Biochemist: Which surface of the target does this minibinder cover?

Structural biologist: The target is a peptidoglycan binding-like domain-containing protein from Alphaproteobacteria. The binder's two helices cover a stretch of helix and neighbouring loops, along with segments near both ends of the target chain. All the structures and binding outcomes here are computed, and none is measured in an assay.

Biochemist: The target sequence is: MPLRSQLFRDDARLQGCLVEDRWHVTPGSAGDYVHRIQVALMQLDGLRIDAGELAAKRYGTSTAAAVLQFKQNRDIVNRAYQTQADDIVGKMTIAALDEEMLEAERSRTITSETHICSFDQKSDFEV

The starting binder is: DFLEDFRRFLRFMARILEQMAEDYRQRVREEVAQVREQAAGLSEADRANAVAQQRAYLRLQYELDLQDGVRLQIQNFREYMERKRRREEEEQQ

Structure prediction before any mutation:
Amino acid sequence: MPLRSQLFRDDARLQGCLVEDRWHVTPGSAGDYVHRIQVALMQLDGLRIDAGELAAKRYGTSTAAAVLQFKQNRDIVNRAYQTQADDIVGKMTIAALDEEMLEAERSRTITSETHICSFDQKSDFEV
Amino acid sequence: DFLEDFRRFLRFMARILEQMAEDYRQRVREEVAQVREQAAGLSEADRANAVAQQRAYLRLQYELDLQDGVRLQIQNFREYMERKRRREEEEQQ
Repeated sequence: MPLRSQLFRDDARLQGCLVEDRWHVTPGSAGDYVHRIQVALMQLDGLRIDAGELAAKRYGTSTAAAVLQFKQNRDIVNRAYQTQADDIVGKMTIAALDEEMLEAERSRTITSETHICSFDQKSDFEV
Repeated sequence: DFLEDFRRFLRFMARILEQMAEDYRQRVREEVAQVREQAAGLSEADRANAVAQQRAYLRLQYELDLQDGVRLQIQNFREYMERKRRREEEEQQ
């Protein structure tokens, strides 16, 4: 099942993270996909990300600590390989982030699709 | 014809984007003020960080909303032009 949240659904790198272990996201990564993870961590659990890492969109020490804390808060452990959570965003973590972000987005009326006029020659486009 | 429809579409898009920008600015004012109040017991550094994190979140959400909004309206314009084309073909029978 693909990522569905507005935050994640259009990011091809994170779609790969959901389906293949080799695409998991680890310390040292940088880019827009890291920034989306950082935003989710801050929004969902209020976790602190160092301003330098946030500005650089870099998965550094504070991002790694926030990932670990999020996983601990939800007991996210791949029992096939581990006995405790680590600081890596794999399939289980990105799926949990996406599900929770989707729910948060639904609770917040950010999009105006229900309130916004659609383009149509017959609509209230203008007078 | 196509050019007139496209000009109308561009004017419509300009209004939508302007409204989204105003809504975003208002939301930033409101939510940053709220975060500052909630962080009143923190150090100046921790309060500044909380504000910076809220601003980063709001900006990313606004950028994604713009992306979704533009994509939706381009699709609506394409569907409008297709309905018009079909109507013109039916009139030729």

Each candidate is compared with the working design, the best so far. What does Gln67Pro do to the binder?

Structural biologist: Predicted binding is far weaker. Gln67 only grazes the target's Asp10, but with proline the binder cannot be placed reliably. Proline lacks a backbone NH and probably disrupts the second helix.

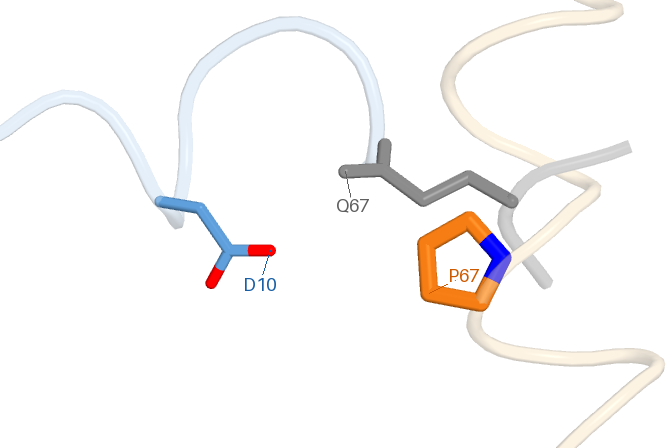
Gln67Pro near the target's Asp10, with the old side chain gray, the new one orange and target residues blue. In every panel, a dashed line is a polar contact in that particular model; the discussion ignores those that don't recur across predictions.

Biochemist: What about Arg8Ala, in the first helix?

Structural biologist: Predicted binding is about the same. Both residues rest against the target's Phe125, so arginine's length and charge seem dispensable here. Arg8 stays.

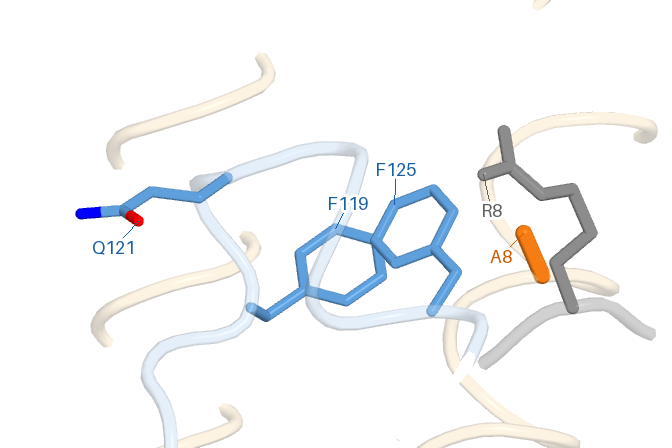
Arg8Ala with the target's Phe119, Gln121 and Phe125.

Biochemist: And Gln73Asn, in the second helix?

Structural biologist: That gives stronger predicted binding and joins the working design. Either amide hydrogen-bonds to the backbone of the target's Phe119, so the contacts don't explain the gain. The shorter side chain may be easier to hold in place.

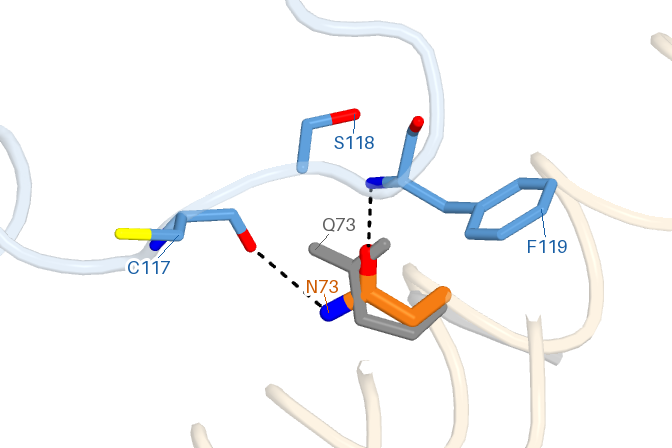
Gln73Asn with the target's Cys117, Ser118 and Phe119.

Biochemist: How does Phe9Trp fare?

Structural biologist: Predicted binding is much weaker, so Phe9 remains. Both rings lie against the target's Phe119, and the binder's Leu72 even gains contact with the target's Ile116. No lost contact accounts for the drop, though the larger indole may fit poorly.

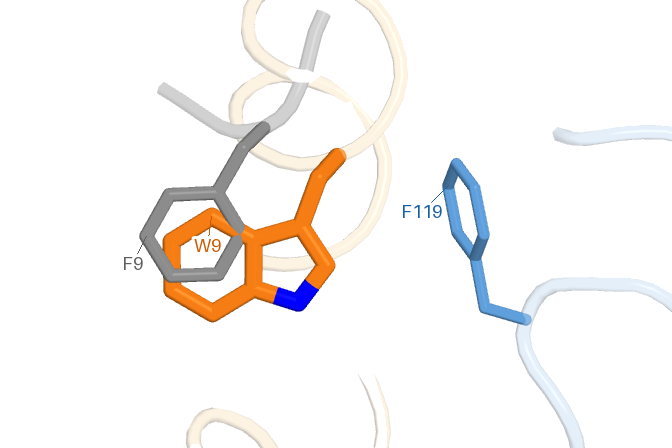
Phe9Trp beside the target's Phe119.

Biochemist: What happens with Asp68Tyr?

Structural biologist: Predicted binding becomes far weaker. Asp68, on the second helix, hydrogen-bonds to the target's Gln6 and forms a salt bridge with its Arg9, despite the like charge of its Asp10 nearby. Tyrosine leaves the binding position uncertain, plausibly because a bulky neutral ring cannot replace that carboxylate. We keep aspartate.

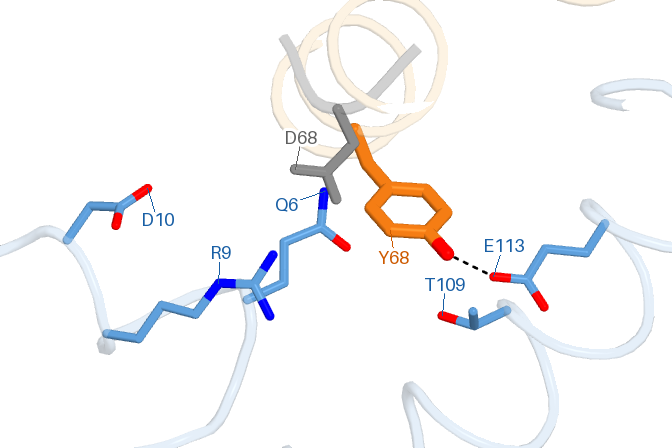
Asp68Tyr with the target's Gln6, Arg9 and Asp10.

Biochemist: And Phe77Arg?

Structural biologist: This candidate has much weaker predicted binding and is dropped. Arginine still touches the target's Phe119, but a flexible, charged chain is probably a poor replacement for an aromatic partner. Elsewhere, the binder's Asp23 gains a hydrogen bond to the target's His115, while the binder's Asn49 loses one to the backbone of the target's Ala51.

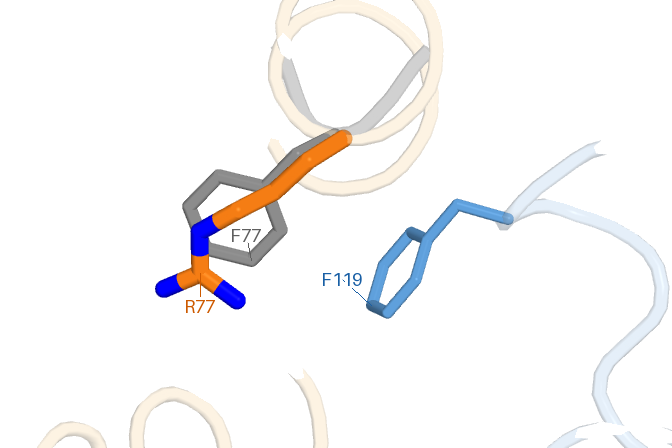
Phe77Arg beside the target's Phe119.

Biochemist: What does Asn73Trp do?

Structural biologist: Predicted binding is weaker, so asparagine stays. The hydrogen bond to the target's Phe119 backbone disappears, and tryptophan finds no lasting contact, although the binder's Leu72 picks up the target's Ile116. Taken with the glutamine result, this suggests a preference for a compact amide.

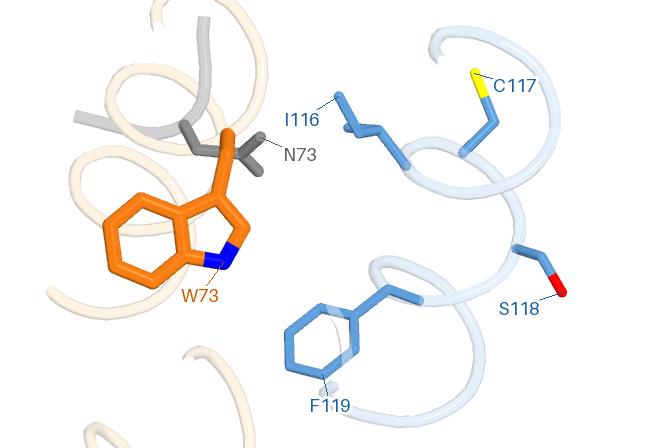
Asn73Trp with the target's Ile116, Cys117, Ser118 and Phe119.

Biochemist: How about Ile16Tyr, in the first helix?

Structural biologist: There is no real change in predicted binding. Isoleucine touches the target's Cys117, and tyrosine also reaches its Ile116. There seems to be room for a ring, but no reward, so it isn't adopted.

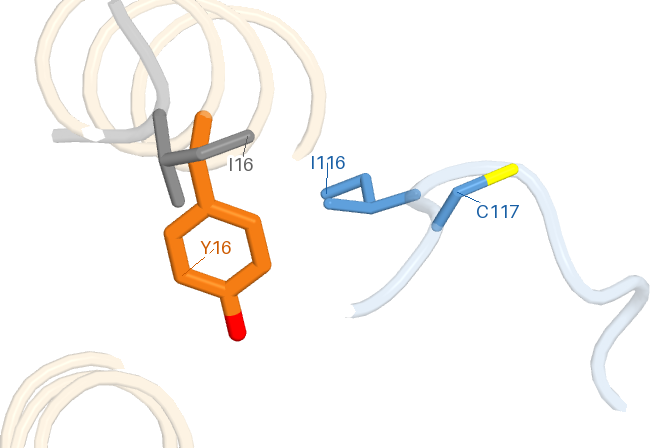
Ile16Tyr with the target's Ile116 and Cys117.

Biochemist: What comes of Gln53Phe?

Structural biologist: Far weaker predicted binding, so Gln53 stays. From the second helix, it nestles against the target's Met42, Arg48 and Leu54 and hydrogen-bonds to the backbone of its Leu47 and Ile49. A phenyl ring cannot make those bonds, which may be why no dependable arrangement of the complex emerges.

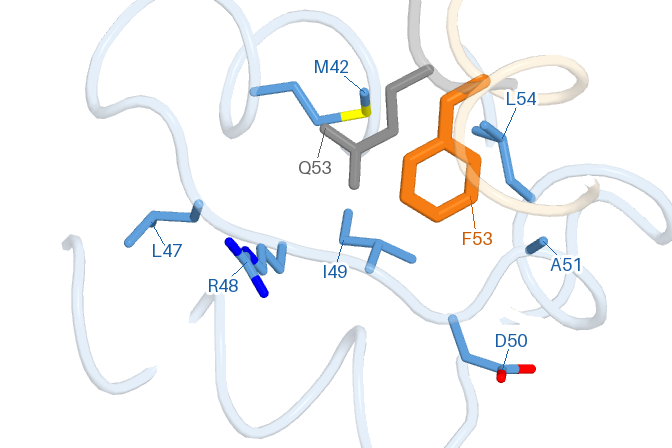
Gln53Phe with the target's Met42, Leu47, Arg48, Ile49 and Leu54.

Biochemist: And Gly69Ala?

Structural biologist: Predicted binding is stronger, and alanine enters the working design. Glycine brushes the target's Ile116, whereas alanine has no consistent target contact. Alanine favors helices, so it may steady the second helix. The binder's Arg15 and Ile16 also gain contacts with the target's Val127 and His115, respectively, though the binder's Arg8 now sits near the target's like-charged Lys122.

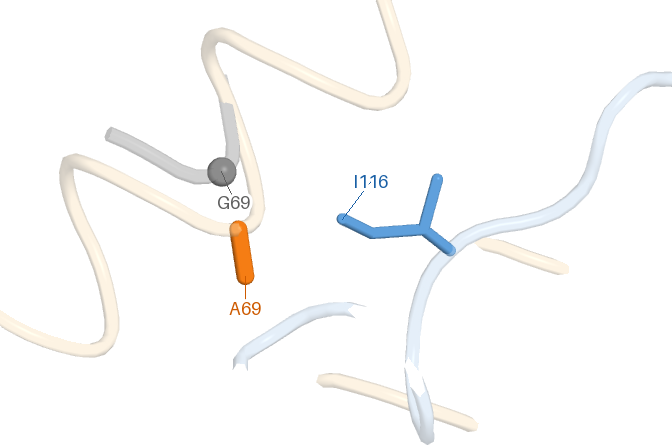
Gly69Ala near the target's Ile116.

Biochemist: What is the effect of Gln54Arg?

Structural biologist: Predicted binding hardly changes, and the substitution is set aside. The binder's Gln54 has no regular partner on the target, and arginine only skims the target's Gln43, so this looks like a peripheral position on the second helix.

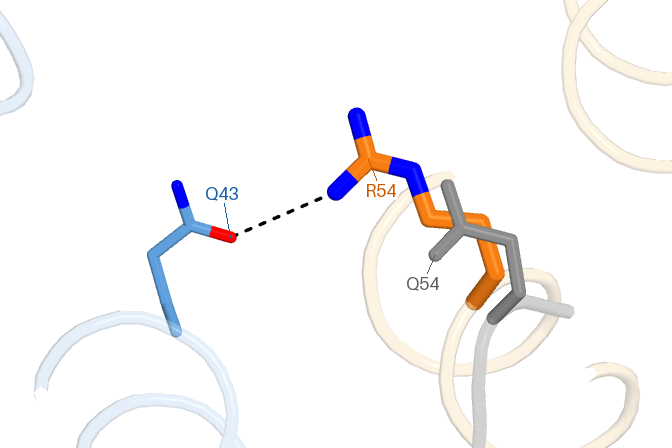
Gln54Arg near the target's Gln43.

Biochemist: And Tyr57Trp, further along that helix?

Structural biologist: Predicted binding is much weaker, so it isn't kept. Tyrosine leans on the target's Gln43. Tryptophan adds a hydrogen bond to it and reaches the target's Val39 and Met101. However, the binder's Gln53 loses its bond to the target's Leu47 backbone, and the binder's Asn49 loses contact with the target's Asp50 and Ala51. The larger ring may pry its neighbours away.

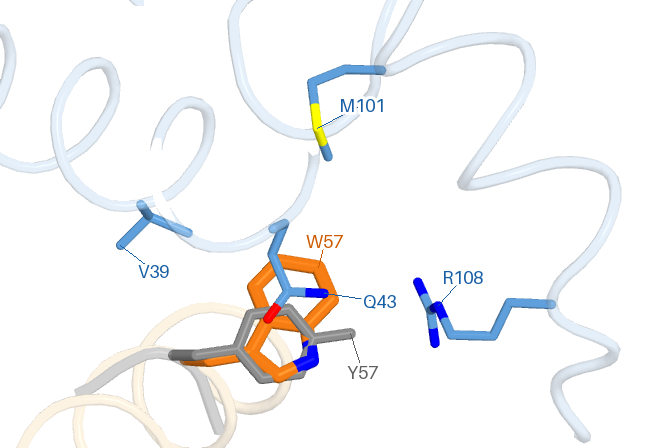
Tyr57Trp with the target's Val39, Gln43 and Met101.

Biochemist: What about Ile16Val, Asp23Glu and Leu72Gly together?

Structural biologist: Predicted binding is stronger, and all three are carried forward. Val16 keeps isoleucine's contact with the target's His115. Glu23 hydrogen-bonds to that histidine, perhaps helped by its extra length, where Asp23 has no steady partner in the preceding design. Gly72 gives up most of leucine's contact with the target's Ile116. Elsewhere, the binder's Phe12 and Asp65 gain the target's Phe125 and Ser112, respectively, while the binder's Asn49 loses some packing. Since the substitutions come together, none can be credited alone.

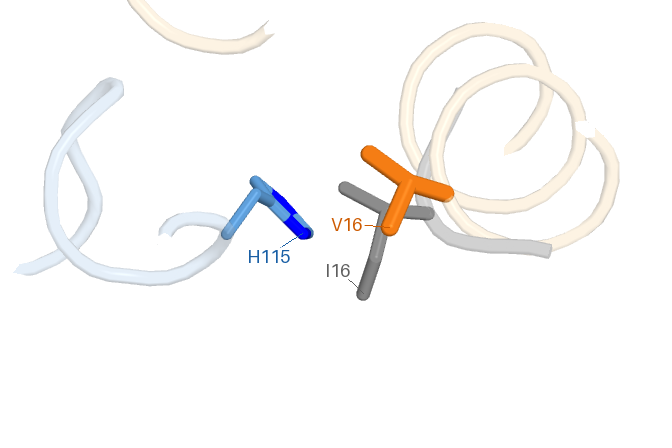
Ile16Val beside the target's His115.

Biochemist: How does Tyr57Ile compare?

Structural biologist: Its predicted binding is stronger, so this candidate becomes the working design. Isoleucine keeps the contact with the target's Gln43 and adds its Met42, although the binder's Gln53 and Phe77 lose touch with the target's Leu54 and Phe125, respectively. Given the tryptophan result, a compact hydrophobic side chain seems to suit this spot better than a large ring.

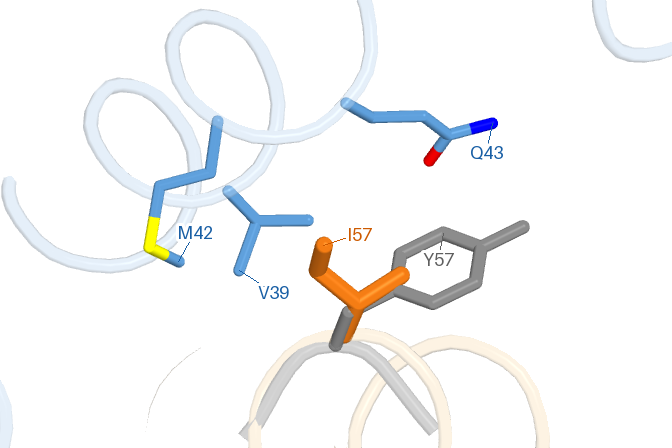
Tyr57Ile with the target's Val39, Met42 and Gln43.

Biochemist: And Gln19Met, in the first helix?

Structural biologist: Predicted binding stays level, and Gln19 remains. Glutamine just brushes the target's His115, while methionine settles against its Val127. The binder's Arg83 gains a salt bridge with the target's Asp120, but the binder's Arg8 loses one with the target's Glu126, so the changes may cancel.

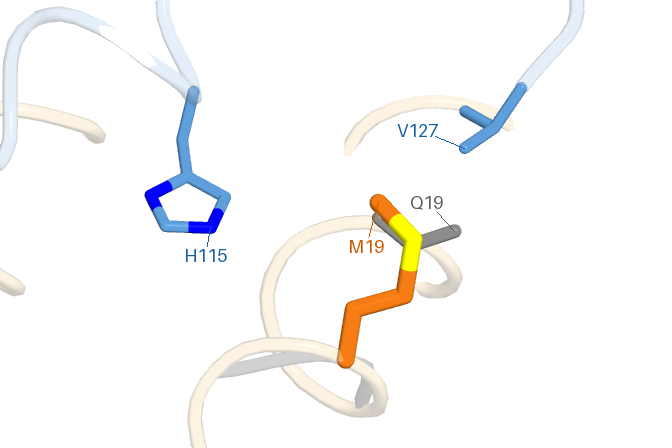
Gln19Met with the target's His115 and Val127.

Biochemist: What does Phe12Ile do?

Structural biologist: It leaves predicted binding much as it is, so Phe12 stays. Phenylalanine touches the target's Cys117, Phe119 and Phe125, whereas isoleucine meets its Phe119 and Glu126. The binder's Arg8 gains hydrogen bonds to the backbone of the target's Phe119 and Gln121, possibly compensating for the missing ring.

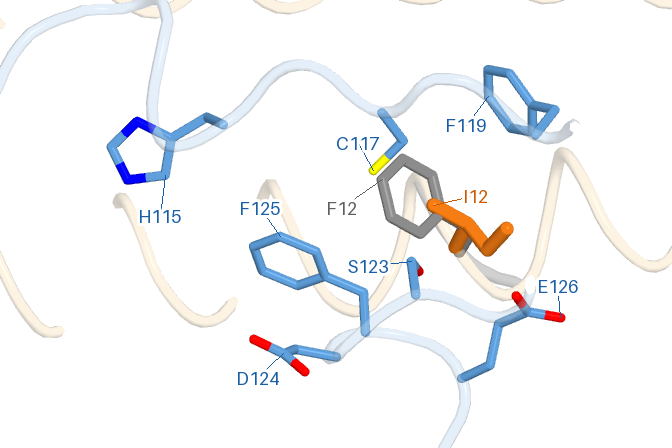
Phe12Ile with the target's Cys117, Phe119, Phe125 and Glu126.

Biochemist: And Asp46Arg, in the second helix?

Structural biologist: Predicted binding is essentially unchanged, and the substitution isn't taken up. A salt bridge with the target's Arg48 gives way to neighbouring positive charges. That would usually be unfavorable, so this pairing probably contributes little, perhaps because water screens it.

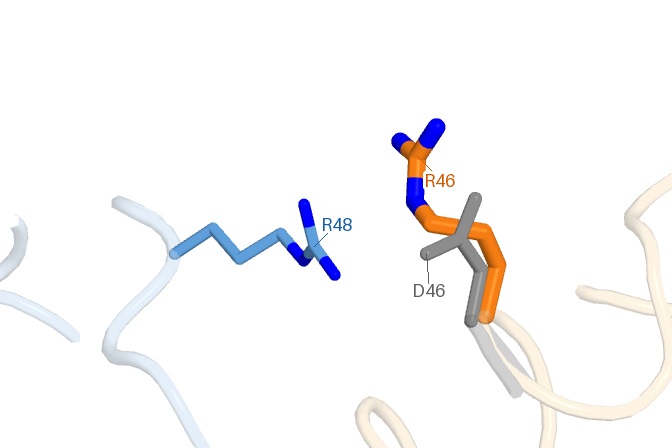
Asp46Arg beside the target's Arg48.

Biochemist: Which design is best overall?

Structural biologist: The one carrying Ile16Val, Asp23Glu, Tyr57Ile, Gly69Ala, Leu72Gly and Gln73Asn. Its predicted binding is far stronger than the starting binder's, and its interface is modelled with confidence.

Its sequence is: DFLEDFRRFLRFMARVLEQMAEEYRQRVREEVAQVREQAAGLSEADRANAVAQQRAILRLQYELDLQDAVRGNIQNFREYMERKRRREEEEQQ

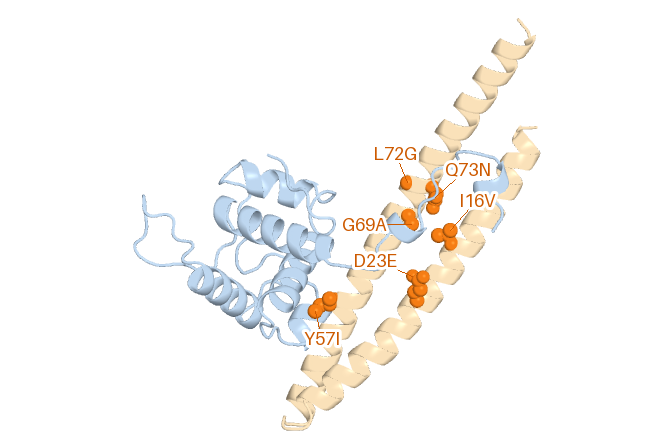
The final complex, with the target pale blue, the binder pale orange and side chains that differ from the start shown as orange spheres.

Biochemist: So what does this target want from a binder?

Structural biologist: The predictions favor hydrophobic side chains around the target's Phe119, particularly phenylalanine at binder positions 9 and 77, while position 12 also accepts isoleucine. They favor amides that bond to exposed loop backbone: the binder's Gln53 at the target's Leu47 and Ile49, and the binder's Asn73, which in the final model reaches the target's His115 and Cys117.

They also favor aspartate at binder position 68, facing the target's Gln6 and Arg9, a compact hydrophobe at 57 against the target's Met42 and Gln43, and alanine over glycine at 69. The binder's Val16, Glu23 and Gly72 are supported only as a set. Its Leu60 and Leu64 add hydrophobic contact around the target's Leu7, but are untested.

On the binder, the predictions argue against proline at 67, arginine at 77, tryptophan at 9, 57 or 73, and aromatic rings replacing the polar anchors at 53 and 68, since extra bulk can cost more than any new contacts repay.